Minibinder variants against a DB domain-containing protein from Opisthorchis felineus

The surface that this binder covers is mostly helical. Its middle is a greasy strip of leucine, valine and isoleucine with a tyrosine beside it, and charged residues (lysine, aspartate and arginine) stand around the edges. The target is a domain of unknown function DB domain-containing protein from the liver fluke Opisthorchis felineus, and the binder is a 91-residue, four-helix minibinder. The structures and binding outcomes described here all come from a structure prediction model; none has been measured.

Target sequence: MSRFIILVTAVLLNEAVSQNIFDYRACMRGCQIRDSYLCLVICSVDEKQRCATRYSQNLRAKLRCLNAAYDDCVAWPTNYADFFTMCNTVFIDGGKLR
Starting binder sequence: KKEKKKRLEEMLAILQELLKAITNDDNGKDYYEVLEASSDNVPGAEALAIALRAKRKNVQGESDEKEQHKEFIEFIKEMIAYLERQIKALD

Structure prediction before any mutation:
């Protein structure tokens, strides 16, 4: 019983990693060289959409995905004064994180 | 990817029309509302609407309305230049 549960868990974790082709943090880091606000917005919208699509049937998992992305967004090192507003618009308003 | 390039081209076209309207006409504020209303239905428009709304709220802290307008126009031009470079890189 325990060995079967461990194997199933390992397979499920591996599938989850394989299904996460889009990497929000990697996308955001790529924008640093370009220093483009629109690049950062595109990454954030794409992550919001990934959360909504991947977990369309599981509200709790979707909210967890969106909250993790929001935390990364608002903590992102940037000189753009309007960046916090963008994070709120994408994940709270657009992702319905209320 | 073709889908990514198409999205960038649509975003570029929207920004070019917005810049033309704002530069030549005082009705530019109505374009923000139209863009926000259509963002769910037009590929690429959502990212633009979010960026423009965030920038508009940020410039509203300026005391000079003419300076607010100038900063907003420059922001649109920066986004256009970015999109043009990305589209060219995909050719």

In the starting model, binder helix 3 runs along the greasy strip. Its Ala47, Leu48, Ile50 and Ala51 meet target Ile42, Leu38, Val41, Thr89, Val90 and Tyr37. Helix 1 adds Met11, against target Leu38 and Ile42, and helix 4 adds Phe75, Met79, Tyr82 and Leu83, mostly around target Tyr37 and Leu38. Two salt bridges sit at the charged edge: binder Arg7 with target Asp46, and binder Glu46 with target Lys48. Each variant below is compared with the best design so far.

The first variant makes one replacement, alanine 54 to valine, on helix 3. Predicted binding is stronger, and the valine is carried forward. Ala54 only grazes target Tyr37, Asp82 and Thr85, whereas Val54 sits firmly against Asp82 and Met86. The larger greasy side chain probably fills space that alanine leaves open.

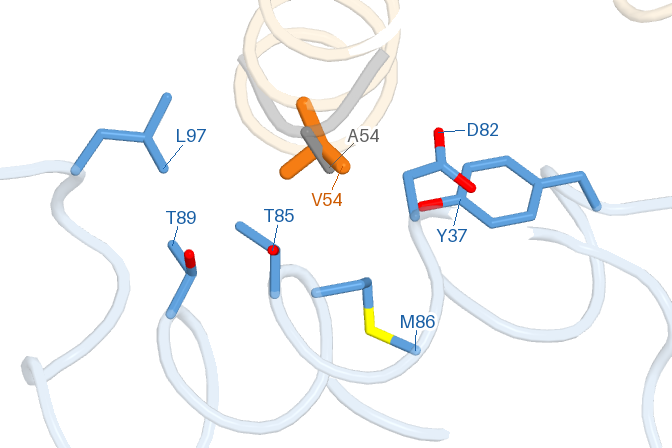
Alanine 54 (gray) to valine (orange) on the binder, with target residues Tyr37, Asp82, Thr85, Met86, Thr89 and Leu97 in blue. Dashes in these pictures mark polar contacts in a single prediction; the description keeps to bonds found in a majority of the models.

The next variant combines aspartate 40 to tyrosine, in a loop, with alanine 51 to valine and arginine 53 to histidine, both on helix 3. Computed binding goes down, and the set is dropped. Position 40 has no lasting contact either way. Val51 keeps Tyr37 and adds target Leu38 and Val41, and His53 still touches Leu97. The binder shifts, however, and Phe75 loses Tyr37 while Tyr82 loses Cys39. The added bulk at 51 may cost more than it brings, but the three replacements are not separated.

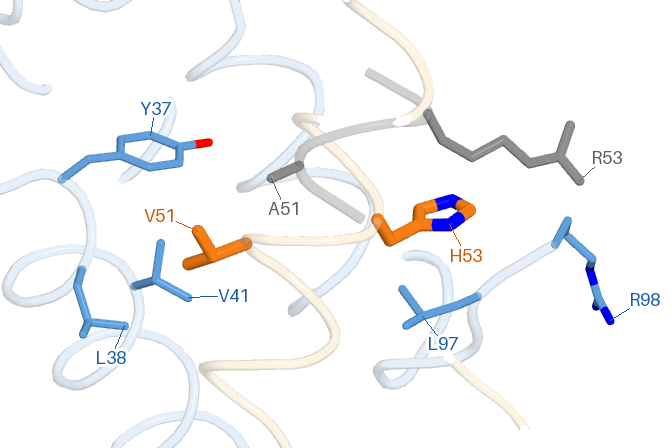
Alanine 51 to valine and arginine 53 to histidine, beside target Tyr37, Leu38, Val41, Leu97 and Arg98.

Alanine 47 to valine, tried alone, changes a small residue in the middle of helix 3. It is predicted to be harmful, so alanine stays. Val47 actually touches more of the target, reaching Val41 and Val45 as well as Ile42, but neighboring Leu48 loses its contact with Leu38. A likely reading is that the space here is tight, and a wider side chain disturbs its neighbor.

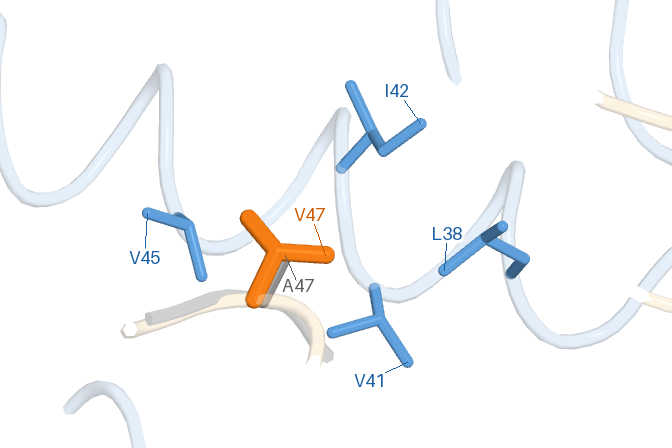
Alanine 47 to valine, facing target Leu38, Val41, Ile42 and Val45.

Another variant pairs glutamate 46 to lysine on helix 3 with phenylalanine 75 to leucine on helix 4. The result is a large predicted loss: the model no longer settles on a way for the binder to dock. Glu46 had paired with target Lys48, and a lysine there would set two positive charges near each other. Leu75 also gives up the aromatic ring that met Tyr37. Either could contribute, and the best design so far is unchanged.

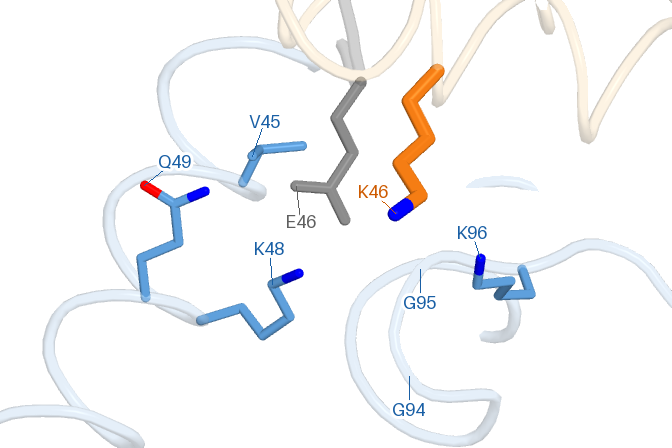
Glutamate 46 to lysine, with the variant laid onto the earlier design's pose, near target Val45, Lys48, Gln49, Gly94, Gly95 and Lys96.

Next come arginine 7 to histidine on helix 1, and proline 43 to isoleucine and isoleucine 50 to proline on helix 3. Together they are computed to be strongly unfavorable, with no dependable docking left, and none is kept. Ile50 had been touching target Val41, Thr89, Val90 and Gly95. Proline generally breaks helices, so it is a natural suspect in the middle of one, though the altered salt-bridge residue at 7 may matter too.

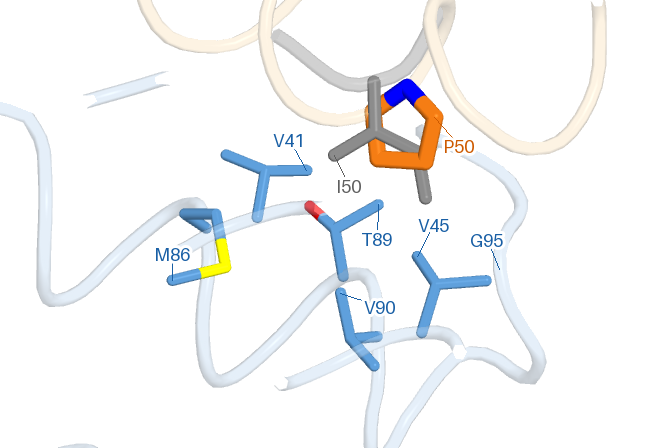
Isoleucine 50 to proline, with the variant laid onto the earlier design's pose, around target Val41, Val45, Met86, Thr89, Val90 and Gly95.

A further variant carries arginine 7 to leucine, glutamate 46 to tyrosine and arginine 53 to methionine. Predicted binding is far weaker, the docked arrangement is lost, and the design stays as it was. The first two replacements remove the charges that pair with target Asp46 and Lys48, and the third removes the arginine beside Leu97. Losing charge at a charged edge is a plausible cause, but the shares cannot be divided.

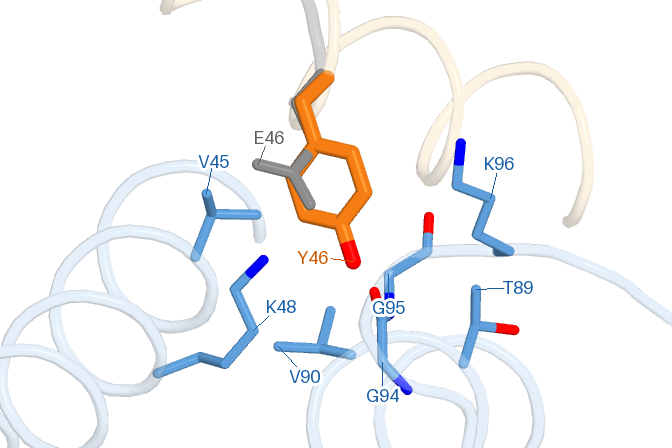
Glutamate 46 to tyrosine, with the variant laid onto the earlier design's pose, near target Val45, Lys48, Thr89, Val90, Gly94, Gly95 and Lys96.

Alanine 51 to histidine on helix 3 is then paired with glutamine 86 to glutamate on helix 4. This too brings a large predicted loss and no trustworthy pose, so both are dropped. Ala51 had lain against target Tyr37, where histidine is bulkier and more polar. Glu86 would face target Arg34, an opposite charge, which makes the histidine the likelier culprit, although this variant alone cannot prove it.

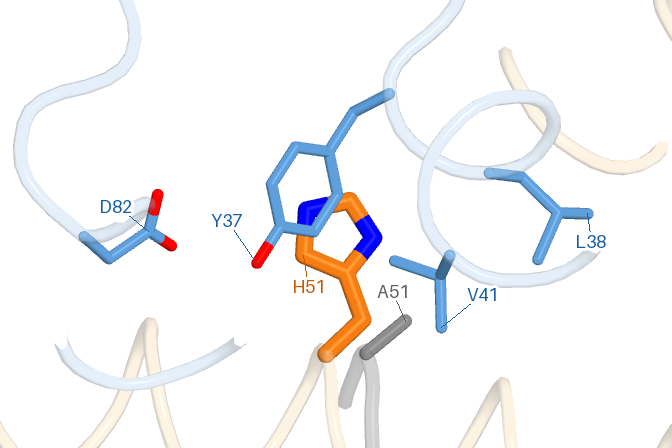
Alanine 51 to histidine, with the variant laid onto the earlier design's pose, near target Tyr37, Leu38, Val41 and Asp82.

Another pair is aspartate 40 to serine in the loop and asparagine 58 to histidine on helix 3. Computed binding goes up, and both are carried forward. Residue 40 touches nothing lasting before or after. Asn58 makes only slight contact with target Ala81 and Asp82, while His58 rests squarely against Asp82. The larger ring probably reaches that acidic residue better, but the serine's part is unknown.

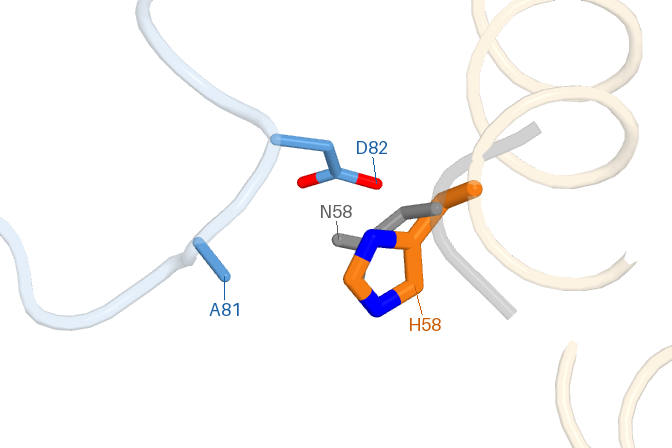
Asparagine 58 to histidine, beside target Ala81 and Asp82.

Three replacements on helix 3 follow: glutamate 46 to methionine, leucine 48 to valine, and valine 54 back to alanine. The set is predicted to be very harmful, the docking dissolves, and the design keeps all three original residues. Alanine 54 belonged to the starting design, which did dock, so it is unlikely to explain the collapse by itself. Methionine cannot form the salt bridge with Lys48, and valine is shorter than the leucine that met Leu38.

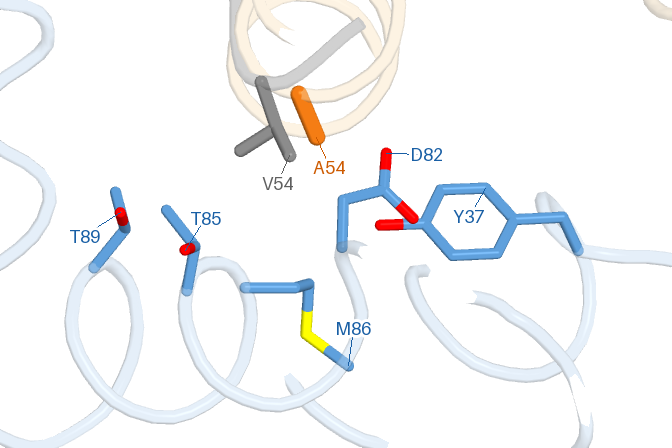
Valine 54 to alanine, near target Tyr37, Asp82, Thr85, Met86 and Thr89.

Valine 54 to lysine comes next, together with phenylalanine 75 to tyrosine on helix 4. Predicted binding is weaker, and neither is kept. Lys54 does form a salt bridge with target Asp82 and touches Tyr37, but Tyr75 meets Tyr37 only lightly. The binder also moves: Ala47 loses Val45, Ile50 loses Val90, Tyr82 loses Arg34, and binder Arg85 comes near Arg34, a like charge. One new salt bridge seems not to repay these losses.

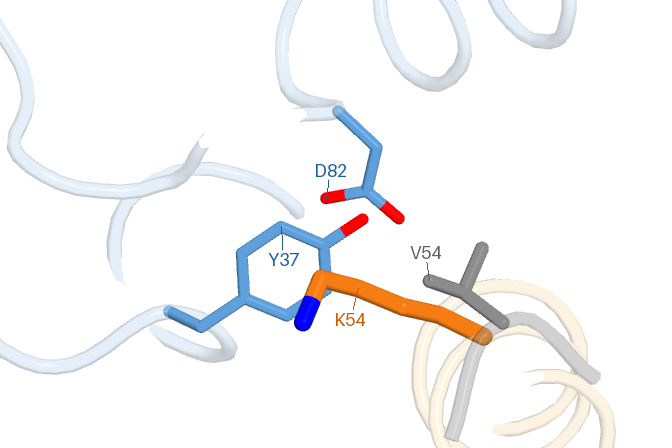
Valine 54 to lysine, with the old binder laid onto the new pose, near target Tyr37 and Asp82.

Arginine 7 to glutamine, on helix 1, is tried by itself. It is computed to be unfavorable, and arginine remains. The salt bridge with target Asp46 disappears, and Gln7 finds no steady partner; Gln86 also drops its contact with Arg34. The simplest inference is that a neutral side chain cannot replace the positive charge.

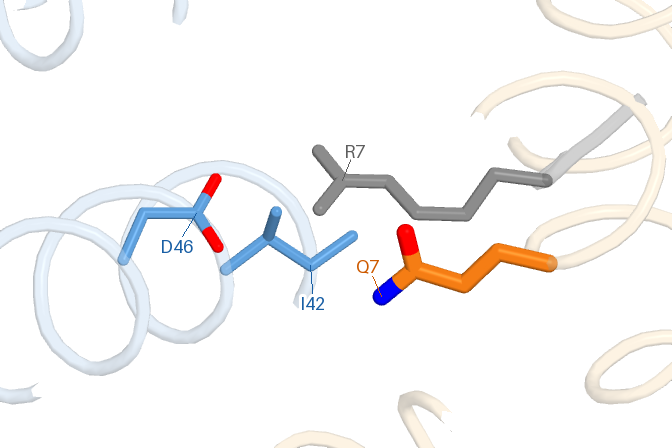
Arginine 7 to glutamine, near target Ile42 and Asp46.

In the next variant, isoleucine 50 becomes alanine and lysine 55 becomes arginine on helix 3, while glutamine 86 becomes isoleucine on helix 4. There is a steep predicted loss, again without a reliable pose, and nothing is carried forward. Alanine is too small to fill isoleucine's place against Val41, Thr89 and Val90, and isoleucine cannot make the hydrogen bond that Gln86 has with Arg34. Lysine to arginine keeps the charge, so it looks the mildest of the three.

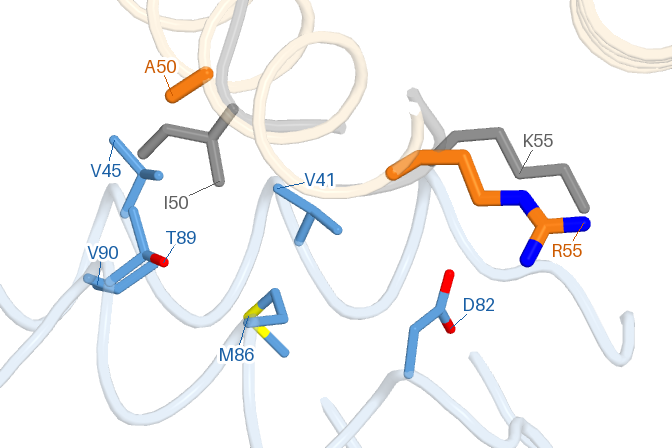
Isoleucine 50 to alanine and lysine 55 to arginine, with the variant laid onto the earlier design's pose, near target Val41, Val45, Asp82, Met86, Thr89 and Val90.

Phenylalanine 75 to valine and methionine 79 to histidine both fall on helix 4. Predicted binding drops sharply, the pose is lost, and the original pair stays. Phe75 had met Tyr37 and Met79 had met Leu38. A smaller side chain and a more polar one probably suit that greasy patch less well, with blame shared or undecided.

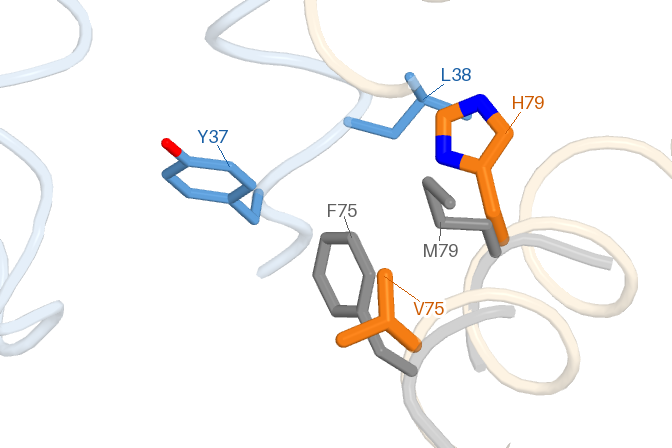
Phenylalanine 75 to valine and methionine 79 to histidine, with the variant laid onto the earlier design's pose, near target Tyr37 and Leu38.

Glutamate 46 to glutamine, leucine 48 to valine and phenylalanine 75 to leucine are then combined. Computed binding goes down, though the binder still docks, and the set is dropped. Gln46 has only light contact with Val45, Lys48 and Gly95, Val48 has no steady contact, and Leu75 merely brushes Leu38. Arg7 also loses its salt bridge. New contacts from Pro43 and Lys55 do not make up for this, perhaps because both charge and greasy bulk are lost.

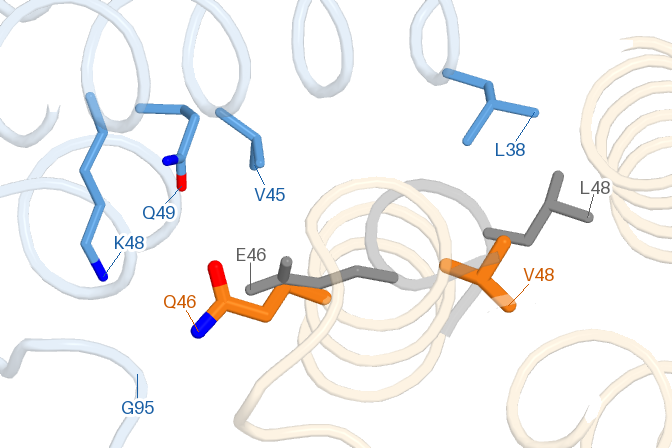
Glutamate 46 to glutamine and leucine 48 to valine, near target Leu38, Val45, Lys48, Gln49 and Gly95.

Asparagine 24 to glutamate on helix 1 is paired with phenylalanine 72 to methionine on helix 4. The pair is predicted to be helpful and is carried forward. Neither position has a steady target contact before or after, and although the binder shifts a little in place, the contacts do not explain the gain.

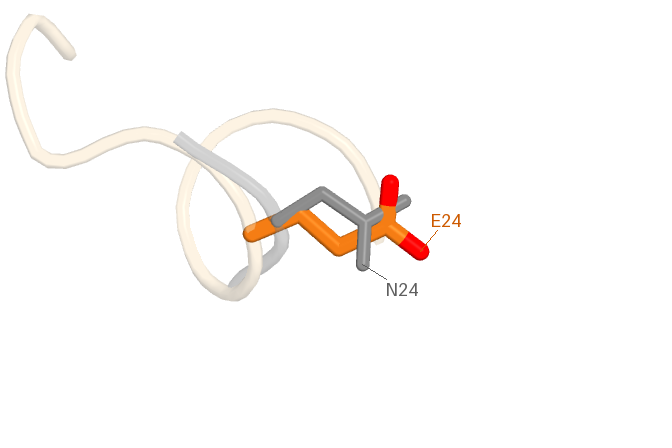
Asparagine 24 to glutamate, with the old binder laid onto the new pose; no target residue is close enough to be drawn.

Lysine 1 to asparagine at the binder's start, alanine 21 to leucine on helix 1, and glutamine 86 to glutamate on helix 4 make up another variant. It gives a predicted gain, and all three are kept. Residue 1 touches nothing, Leu21 now meets target Phe4, and Glu86 forms a salt bridge with Arg34. Met11, Leu35 and Ser38 also pick up contacts, with Leu38 or Val8. A greasy contact and an opposite charge are both reasonable causes, but they are not separated.

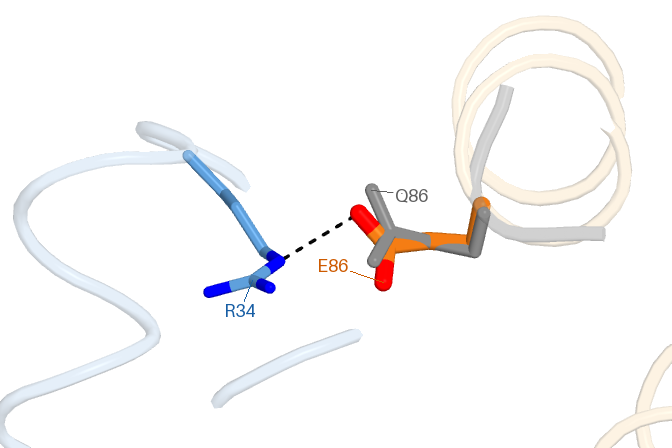
Glutamine 86 to glutamate, facing target Arg34.

That variant is the overall best, and its predicted binding is far stronger than the starting design's.

Final binder sequence: NKEKKKRLEEMLAILQELLKLITEDDNGKDYYEVLEASSSNVPGAEALAIALRVKRKHVQGESDEKEQHKEMIEFIKEMIAYLEREIKALD

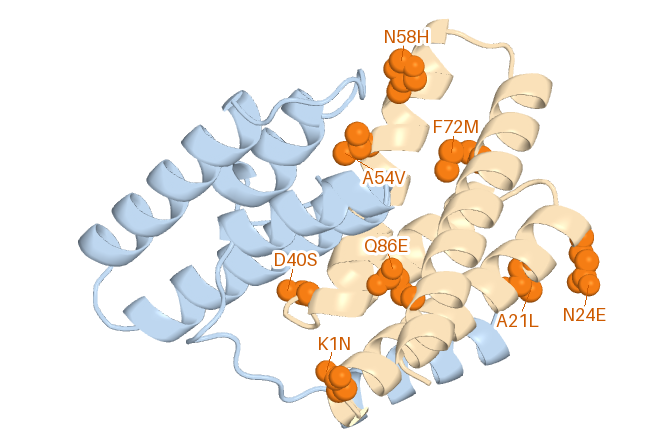
The whole final complex, with the target in pale blue, the binder in pale orange, and the side chains that differ from the start as orange spheres.

For this target, the predictions favor a binder that keeps a greasy core and matches charges at its edge. On helix 3, they favor isoleucine at 50 and leucine at 48, and small alanines at 47 and 51; only the case at 47 rests on a replacement tried alone. Valine at 54 is supported by its own variant. On helix 4, phenylalanine at 75 and methionine at 79 suit Tyr37 and Leu38, though every change there came in company. At the edge, arginine at 7 is favored for Asp46, with glutamine alone computed to be worse. Glutamate at 46 suits Lys48, and all four substitutes appear only in losing sets. Glutamate at 86 suits Arg34 in the final design, despite failing beside histidine 51, and histidine at 58 appears to suit Asp82. What the predictions disfavor is proline or a shortened side chain at 50, extra bulk at 47, and the loss or reversal of charge at 7 or 46.